The target is a type II toxin-antitoxin system RelE/ParE family toxin from Alicyclobacillaceae.

Target sequence: MREGGSSYDIVLYEDDRGNSEIADFLAQVAEDAAAGKKDAVTLKKQIDLNLELLKQAGTRIGKPYVDHIDGPIWELRPGRYRVLFVGWNGSHFVLLHHFMKSTQKTPRREIEKAKREYSQWVKSHGQ

Starting nanobody, numbered sequentially along the chain: QVQLQESGGGLVQAGGSLRLSCAASGNSYRLYRMGWYRQAPGKEREFVAAIFSSGTTYYADSVKGRFTISRDNAKNTVYLQMNSLKPEDTAVYYCASGGRKYWGQGTQVTVSS

Predicted structure:
Amino acid sequence: MREGGSSYDIVLYEDDRGNSEIADFLAQVAEDAAAGKKDAVTLKKQIDLNLELLKQAGTRIGKPYVDHIDGPIWELRPGRYRVLFVGWNGSHFVLLHHFMKSTQKTPRREIEKAKREYSQWVKSHGQ
Amino acid sequence: QVQLQESGGGLVQAGGSLRLSCAASGNSYRLYRMGWYRQAPGKEREFVAAIFSSGTTYYADSVKGRFTISRDNAKNTVYLQMNSLKPEDTAVYYCASGGRKYWGQGTQVTVSS
């Protein structure tokens, strides 16, 4: 049984130059939603729901919200976007990057990119 | 779209303490990671500490145990408590968000012996 008050923290990946593609994406969605753009309002609600569920229950929330991709790599599924993420240090999830869904399966290049991001994260932050 | 303003720098004797503040404005995801860097004369700007909106913190080895970063998410303000200051901590301290993407104007910290 999950204890009350337990949750996971979400952190955002940054590259070695301090850039975070995922943070820029999330910021842009929030700004567009605040400006009243209808697609962004809907997307923001889906992202917020997915992140809240991830915080509360981790990857056990299962499909259709998350899916396991390869090794440590998982995928959030807000609308037409996918966000690749990993678990880290037992209490965190690191959001790595997003892409727009264009096929049924996650493209190999996105998986390889996520593996590089995770490797860089571990090098910078430890396990 | 991000504005950062540091305060709290000054002159202090070795062994003393200072608390730096950085008031920030911008979208919360633009401010998800905030931190402090410093630059001594003739040296490259170097990382000091960072804090995520979750409260997770990181420190350069040279400041661990002496400096504490914290943030107040309601005020969008980040603090650097600097204790046991040494002359080698003398530098201009810069607040940053998005790693090294957005910068404040800097605040001078001078530690005299």
């Amino acid at each position: 049984m999950r204890e009350g008050g337990s949750s996971y923290d979400i952190v955002l990946y940054e590259d070695d130059r301090g850039n975070s593609e995922i943070a820029d994406f999330l910021a842009q969605v929030a700004e567009d939603a605040a400006a009243g753009k209808k697609d962004a309002v809907t997307l923001k609600k889906q992202i917020d729901l997915n992140l809240e569920l991830l915080k509360q229950a981790g990857t056990r929330i299962g499909k259709p919200y998350v899916d396991h991709i390869d090794g440590p790599i998982w995928e959030l599924r807000p609308g037409r976007y996918r966000v690749l993420f990993v678990g880290w240090n037992g209490s965190h999830f690191v959001l790595l990057h997003h892409f727009m869904k264009s096929t049924q399966k996650t493209p190999r290049r996105e998986i390889e990119k996520a593996k590089r991001e995770y490797s860089q994260w571990v090098k910078s932050h430890g396990q | 779209q991000v504005q950062l303003q540091e305060s709290g720098g000054g002159l202090v004797q070795a062994g003393g303490s200072l608390r730096l503040s950085c008031a920030a404005s911008g979208n919360s995801y633009r401010l998800y990671r905030m931190g402090w860097y410093r630059q001594a004369p003739g040296k490259e700007r170097e990382f000091v500490a960072a804090i995520f909106s979750s409260g997770t913190t990181y420190y350069a080895d040279s400041v661990k145990g002496r400096f504490t970063i914290s943030r107040d998410n309601a005020k969008n303000t980040v603090y650097l408590q600097m204790n046991s200051l040494k002359p080698e901590d003398t530098a201009v301290y810069y607040c940053a968000s998005g790693g090294r993407k957005y910068w404040g104007q800097g605040t001078q910290v001078t530690v005299s012996s």

Every structure and effect described here comes from computer prediction rather than measurement.

By the model's reckoning, the mutant with Tyr29 to Phe, Arg30 to Ser and Tyr32 to Phe, all in the nanobody's CDR1, is a far weaker binder than the starting design, which is the initial reference. In that design, Tyr29 lies against target Leu26 and Ala27, Arg30 forms salt bridges with target Asp24 and Glu31, and Tyr32 hydrogen-bonds to the backbone of target Ile10. The mutant has no reliable placement, and no single change can be blamed.

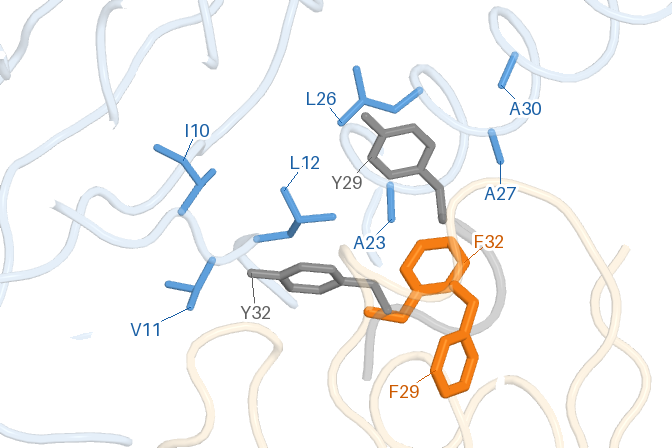
Tyr32 to Phe and Tyr29 to Phe near target Ile10, Leu26 and Ala27, with old side chains gray, new ones orange and target residues blue. These views use one predicted model apiece and draw its polar contacts as dashes; only those that persist from model to model count as bonds in the text.

When Tyr29 to Phe is paired with Arg30 to Lys, predicted binding drops sharply. Lysine keeps the positive charge and Tyr32 is intact, yet the placement is again uncertain. The shared loss of the Tyr29 hydroxyl is a possible cause, though it is not isolated.

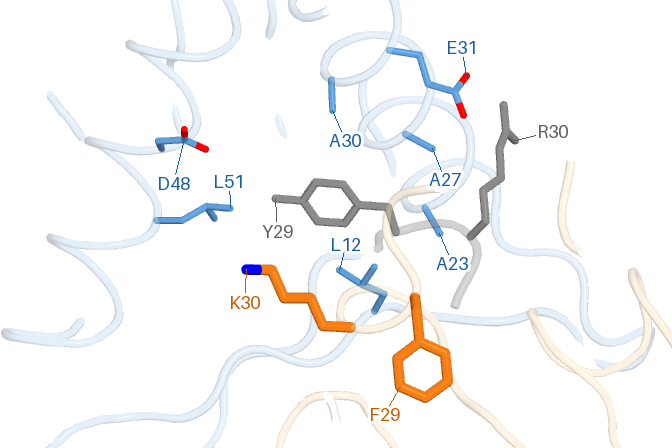
Tyr29 to Phe and Arg30 to Lys, laid onto the earlier pose, near target Ala27 and Glu31.

For the mutant with Ser28 to Glu and Tyr32 to Trp in CDR1 and Lys101 to Arg in CDR3, the computed strength of binding grows. Trp32 keeps the contacts with target Val11 and Leu12, and trades the hydrogen bond to target Ile10 for one to Glu14. Arg101 preserves the salt bridge with target Asp24, while position 28 makes no lasting contact either way. This mutant becomes the reference.

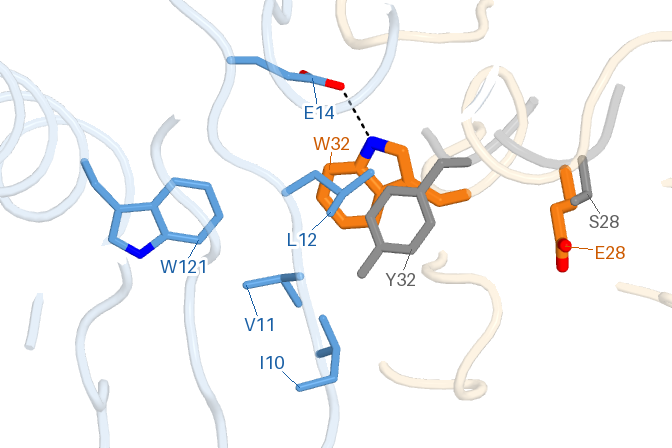
Tyr32 to Trp and Ser28 to Glu, with target Val11, Leu12 and Glu14.

Think of Tyr29 to Gln as a large predicted downgrade. The reference's tyrosine rests on target Leu26, Ala27 and Ala30, a nonpolar stretch of helix, whereas the mutant cannot be placed with confidence. A flexible amide is probably a poor substitute for the ring on this surface.

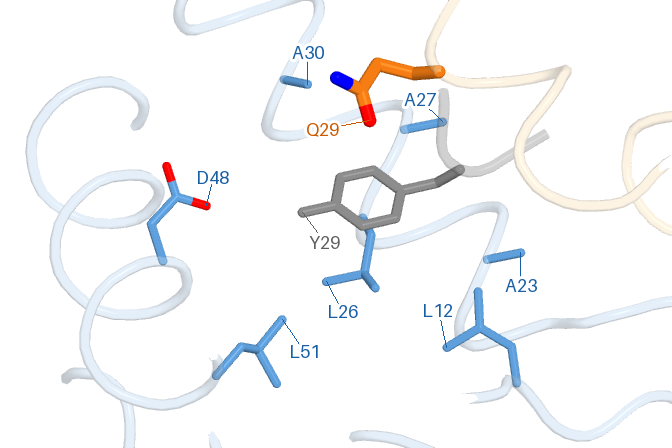
Tyr29 to Gln beside target Leu26, Ala27 and Ala30.

With Tyr58 to Asp in CDR2, the nanobody is predicted to hold the target less firmly. Tyrosine only grazes target Trp88, and aspartate makes no stable contact. Even that light touch may be useful, or a charge may be unwelcome near the indole ring.

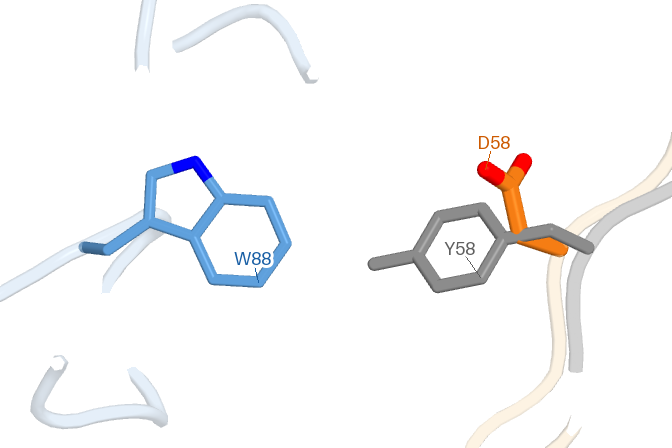
Tyr58 to Asp beside target Trp88.

If you change Trp32 back to Tyr, modelled binding goes down. Tyrosine retains target Leu12 but loses Val11 and the hydrogen bond to Glu14. This reversal isolates position 32 and suggests that tryptophan's larger ring system contributed to the earlier gain.

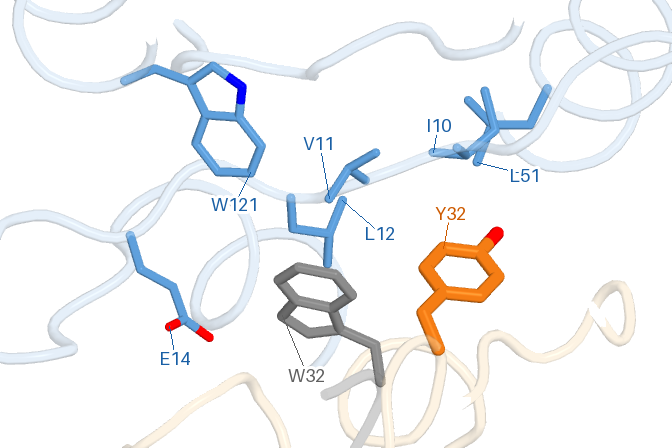
Trp32 to Tyr beside target Val11, Leu12 and Glu14.

The model makes the mutant with Thr56 to Asp in CDR2 and Gly99 to Ala in CDR3 a weaker binder than the reference. Thr56 only brushes target Asp9 and His92, whereas Asp56 hydrogen-bonds to His92. Ala99 touches target Gly18 but loses glycine's backbone hydrogen bond to target Glu14. That loss, or an acid placed near target Asp9, could outweigh the new contacts.

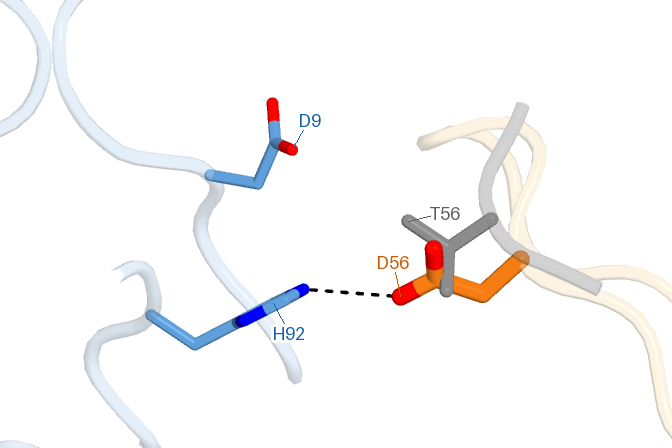
Thr56 to Asp beside target Asp9 and His92.

What happens with Tyr29 to Val is that predicted binding falls. Valine still meets target Leu26 and Ala27 but no longer reaches Ala30, and a new hydrogen bond from nanobody Asn27 to target Glu31 does not compensate. Valine appears to replace only part of what the ring provides.

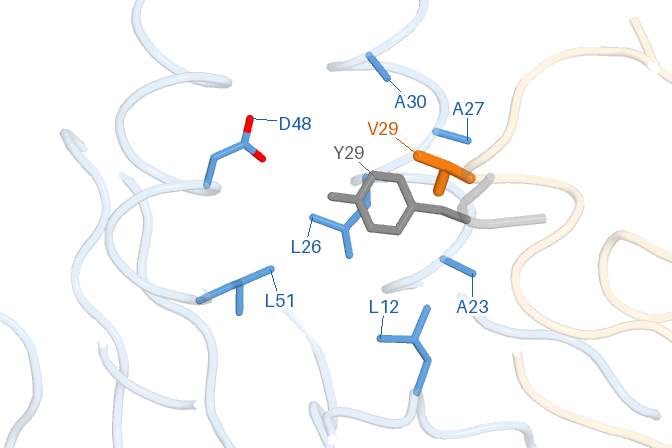
Tyr29 to Val beside target Leu26, Ala27 and Ala30.

For the mutant with Gly99 to Phe and Arg101 to His, the expected strength of binding shrinks. Phe99 loses the backbone bond to target Glu14, and His101 gives up the salt bridge with target Asp24 for a faint touch on Asn19. The nanobody shifts, moving Trp32 from target Val11 to Ile10 and bringing Glu28 near the like charge of target Asp48. Either change could be responsible.

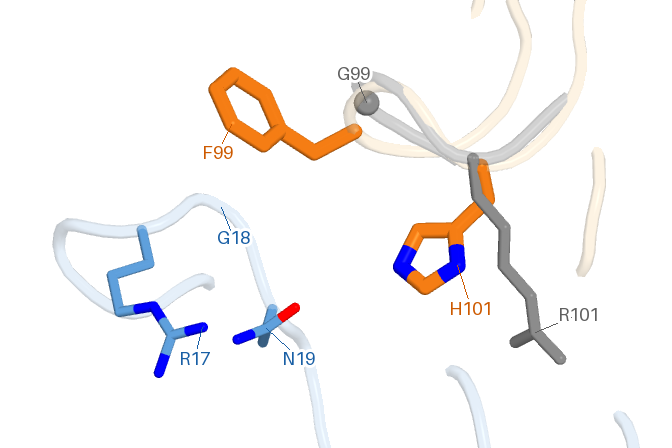
Arg101 to His and Gly99 to Phe near target Gly18 and Asn19, with the old binder laid onto the new pose.

Count Tyr29 to Leu with Ser54 to Thr as a major downgrade in the prediction. In the reference, Tyr29 covers the target helix and Ser54, in CDR2, sits against target Asp9. The mutant finds no dependable pose. Position 29 is the likelier culprit given its other mutants, but the effects are not separated.

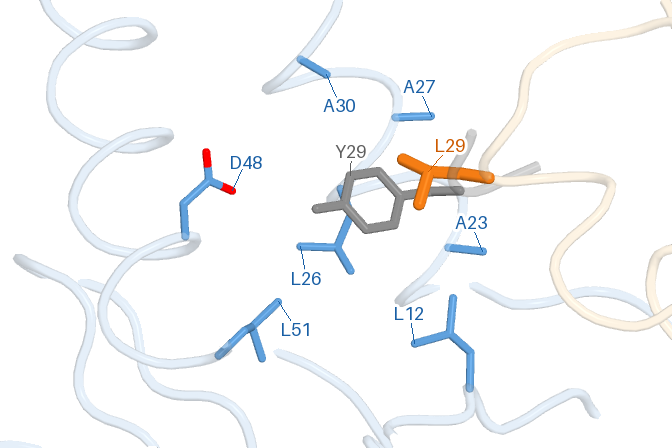
Tyr29 to Leu beside target Leu26, Ala27 and Ala30.

With Phe52 to Met in CDR2, plus Gly98 to Thr and Arg101 to Asn in CDR3, the modelled hold on the target is looser. Met52 loses the ring's contact with target Val11, which also slips away from nanobody Trp32. Position 98 stays at the fringe of the interface. Asn101, like histidine before it, lacks the salt bridge with target Asp24, hinting that a positive charge matters here.

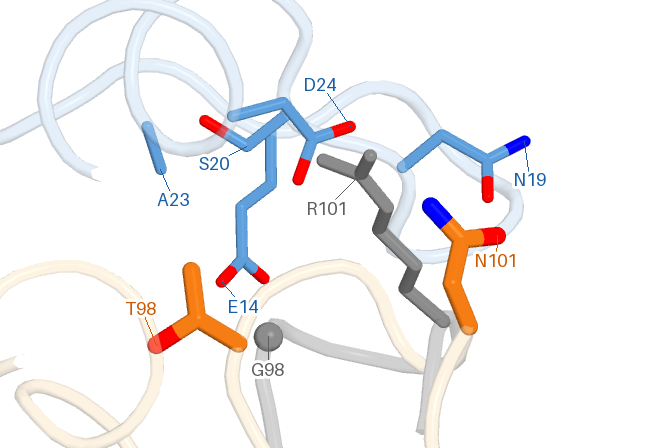
Arg101 to Asn and Gly98 to Thr near target Asn19 and Asp24, with the old binder laid onto the new pose.

If you make Ser54 to Gly and Tyr58 to Phe, predicted binding goes up. Phe58 settles against target Trp88 and His125, where tyrosine only skimmed Trp88. Gly54 eases off target Asp9, nanobody Thr56 closes on target His92, and nanobody Asn27 leaves target Glu31. CDR2 may seat better without the hydroxyls, though neither change is tested alone. Both are carried into the new reference.

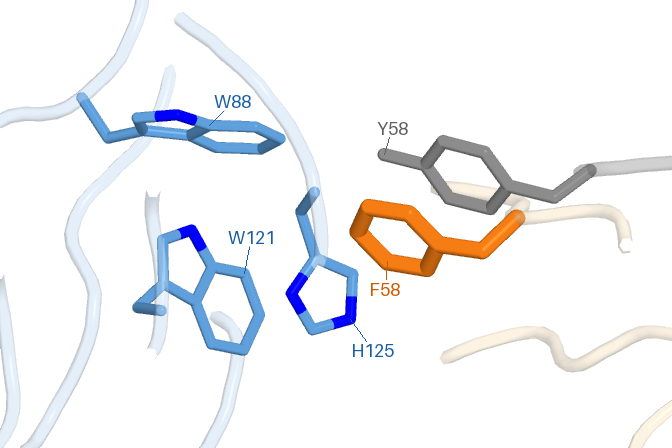
Tyr58 to Phe beside target Trp88, Trp121 and His125.

By the model's estimate, the Arg30 to Ile mutant is a stronger binder than the reference, and it takes over that role. Isoleucine keeps the contact with target Ala27 while giving up the salt bridges with target Asp24 and Glu31. Nanobody Glu28 now forms a salt bridge with target Lys44, and Tyr29 moves from target Ala27 toward Lys44, although Gly99 loses its bond to target Glu14. The gain plausibly comes from CDR1 settling differently against the target's helices.

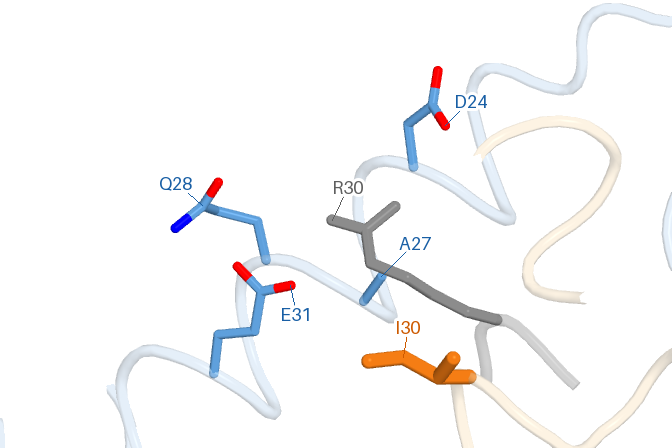
Arg30 to Ile beside target Asp24, Ala27 and Glu31.

With Tyr29 to Asn, what happens to computed binding is a steep fall. Tyrosine now lies among target Leu26, Ala30, Lys44, Ile47 and Asp48, hydrogen-bonding to Asp48. Asparagine keeps that bond and the Lys44 contact but loses the nonpolar partners. Nanobody Glu28 also loses its salt bridge, and Trp32 leaves target Leu12. The hydrogen bond is apparently not enough without the ring.

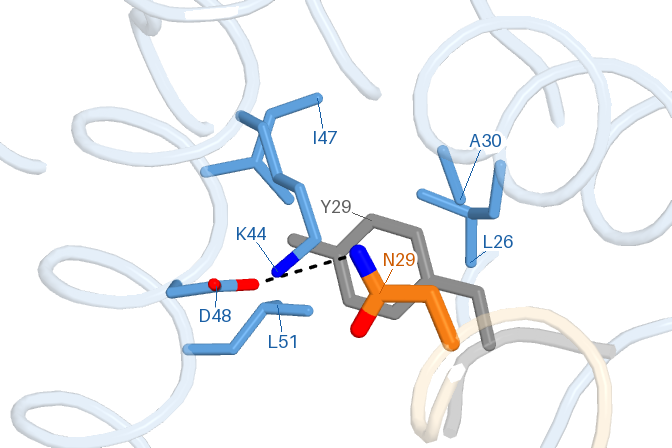
Tyr29 to Asn beside target Leu26, Lys44, Ile47 and Asp48.

For the mutant with Phe52 to Tyr and Gly98 to Ala, the predicted strength of binding rises. Tyr52 keeps the ring against target Val11 and Leu12 and adds a hydrogen bond to the Leu12 backbone. Position 98 makes only glancing contacts with the target helix before and after. The new bond is the more evident explanation, although it is not isolated. This pair joins the reference.

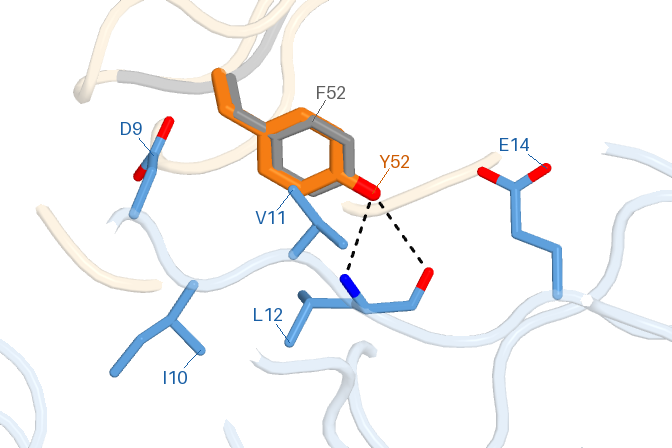
Phe52 to Tyr beside target Val11 and Leu12.

Think of Tyr29 to Lys, Thr56 to Ile and Phe58 to Pro together as a severe predicted downgrade. They remove the ring lodged between the target's helices, the hydroxyl that can bond to target Asp9 and His92, and the ring against target Trp88, Trp121 and His125. The mutant has no trustworthy placement, and the damage cannot be apportioned.

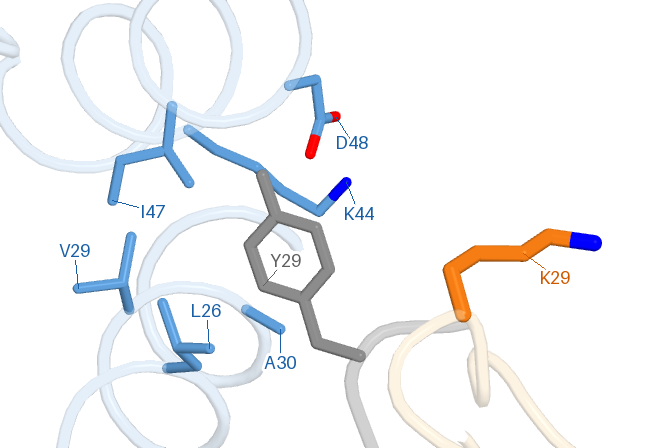
Tyr29 to Lys beside target Leu26, Lys44 and Asp48.

With Tyr29 to Gly and Gly55 to Trp, the nanobody is expected to grip less firmly. Gly29 has no lasting contact, and neighbouring Glu28 loses its salt bridge with target Lys44. In CDR2, Trp55 lies against target Tyr8 and Asp9 and forms a backbone hydrogen bond to Asp9, which glycine hardly reached. Those contacts may cushion the loss of the tyrosine.

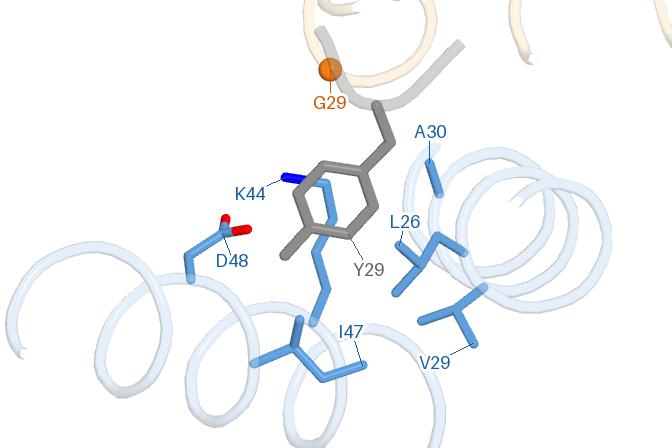
Tyr29 to Gly beside target Leu26, Ile47 and Asp48.

If you combine Arg33 to Gly, Phe58 to Leu and Arg100 to Glu, modelled binding goes far down. Gly33, in CDR1, loses the salt bridge with target Glu14. Leu58 keeps target His125 but not Trp88 or Trp121, while position 100, in CDR3, touches target Gly18 either way. The lost salt bridge and ring contacts are both plausible causes, and nanobody Gly99 regaining its bond to target Glu14 does not offset them.

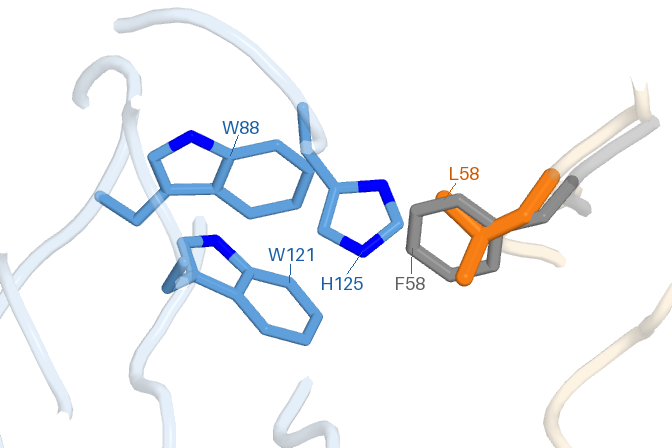
Phe58 to Leu beside target Trp88, Trp121 and His125.

By the model's reckoning, the Thr56 to Ser mutant is about as good a binder as the reference, which stays unchanged. Serine keeps the hydrogen bonds to target Asp9 and His92. Threonine's close contacts with target Val11 and His92 go, but nanobody Phe58 picks up Val11. The methyl group seems dispensable.

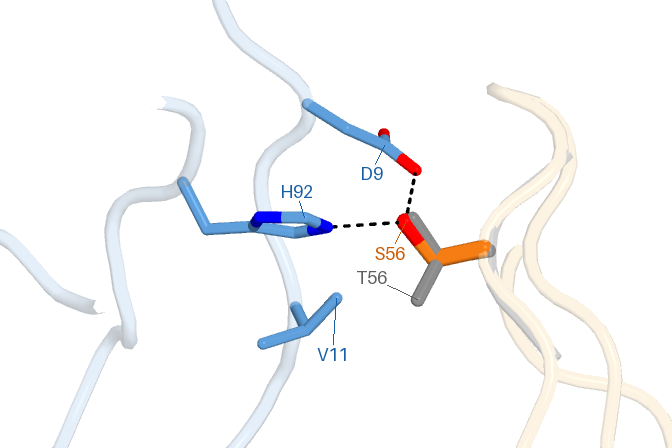
Thr56 to Ser beside target Asp9, Val11 and His92.

The best design carries Ser28 to Glu, Arg30 to Ile, Tyr32 to Trp, Phe52 to Tyr, Ser54 to Gly, Tyr58 to Phe, Gly98 to Ala and Lys101 to Arg. It is predicted to bind far better than the start, with a confidently modelled interface.

Final sequence: QVQLQESGGGLVQAGGSLRLSCAASGNEYILWRMGWYRQAPGKEREFVAAIYSGGTTFYADSVKGRFTISRDNAKNTVYLQMNSLKPEDTAVYYCASAGRRYWGQGTQVTVSS

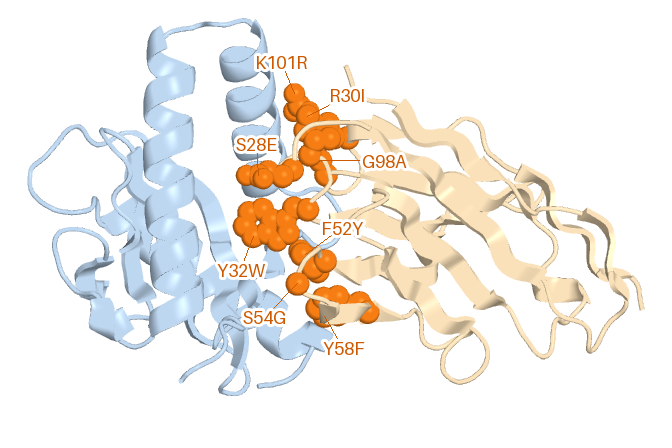
The whole final complex, with the target pale blue, the nanobody pale orange and side chains that differ from the start as orange spheres.

Against this target, the predictions favor aromatic side chains at nanobody positions 29, 32, 52 and 58. Tyr29 fits between the target's helices and bonds to Asp48, and every mutant replacing it fares worse. Trp32 finally covers target Ile10, Leu12, Leu26 and Leu51. Tyr52 bonds to the target's Leu12 backbone, and Phe58 meets target Trp88, Trp121 and His125.

Around these, the predictions favor isoleucine over arginine at position 30, against target Ala27 and Ala30, and a small hydroxyl side chain at 56 for target Asp9 and His92. The best design also pairs Glu28 with target Lys44, Arg33 with target Glu14, and Arg101 with target Asp24 and Glu31, though none of these charges is tested alone.

The predictions argue against replacing Tyr29, shrinking Trp32 or putting an acid at 58. On the weaker evidence of combined changes, they also discourage losing the rings at 52 and 58, removing the positive charges at 33 and 101, and enlarging Gly99.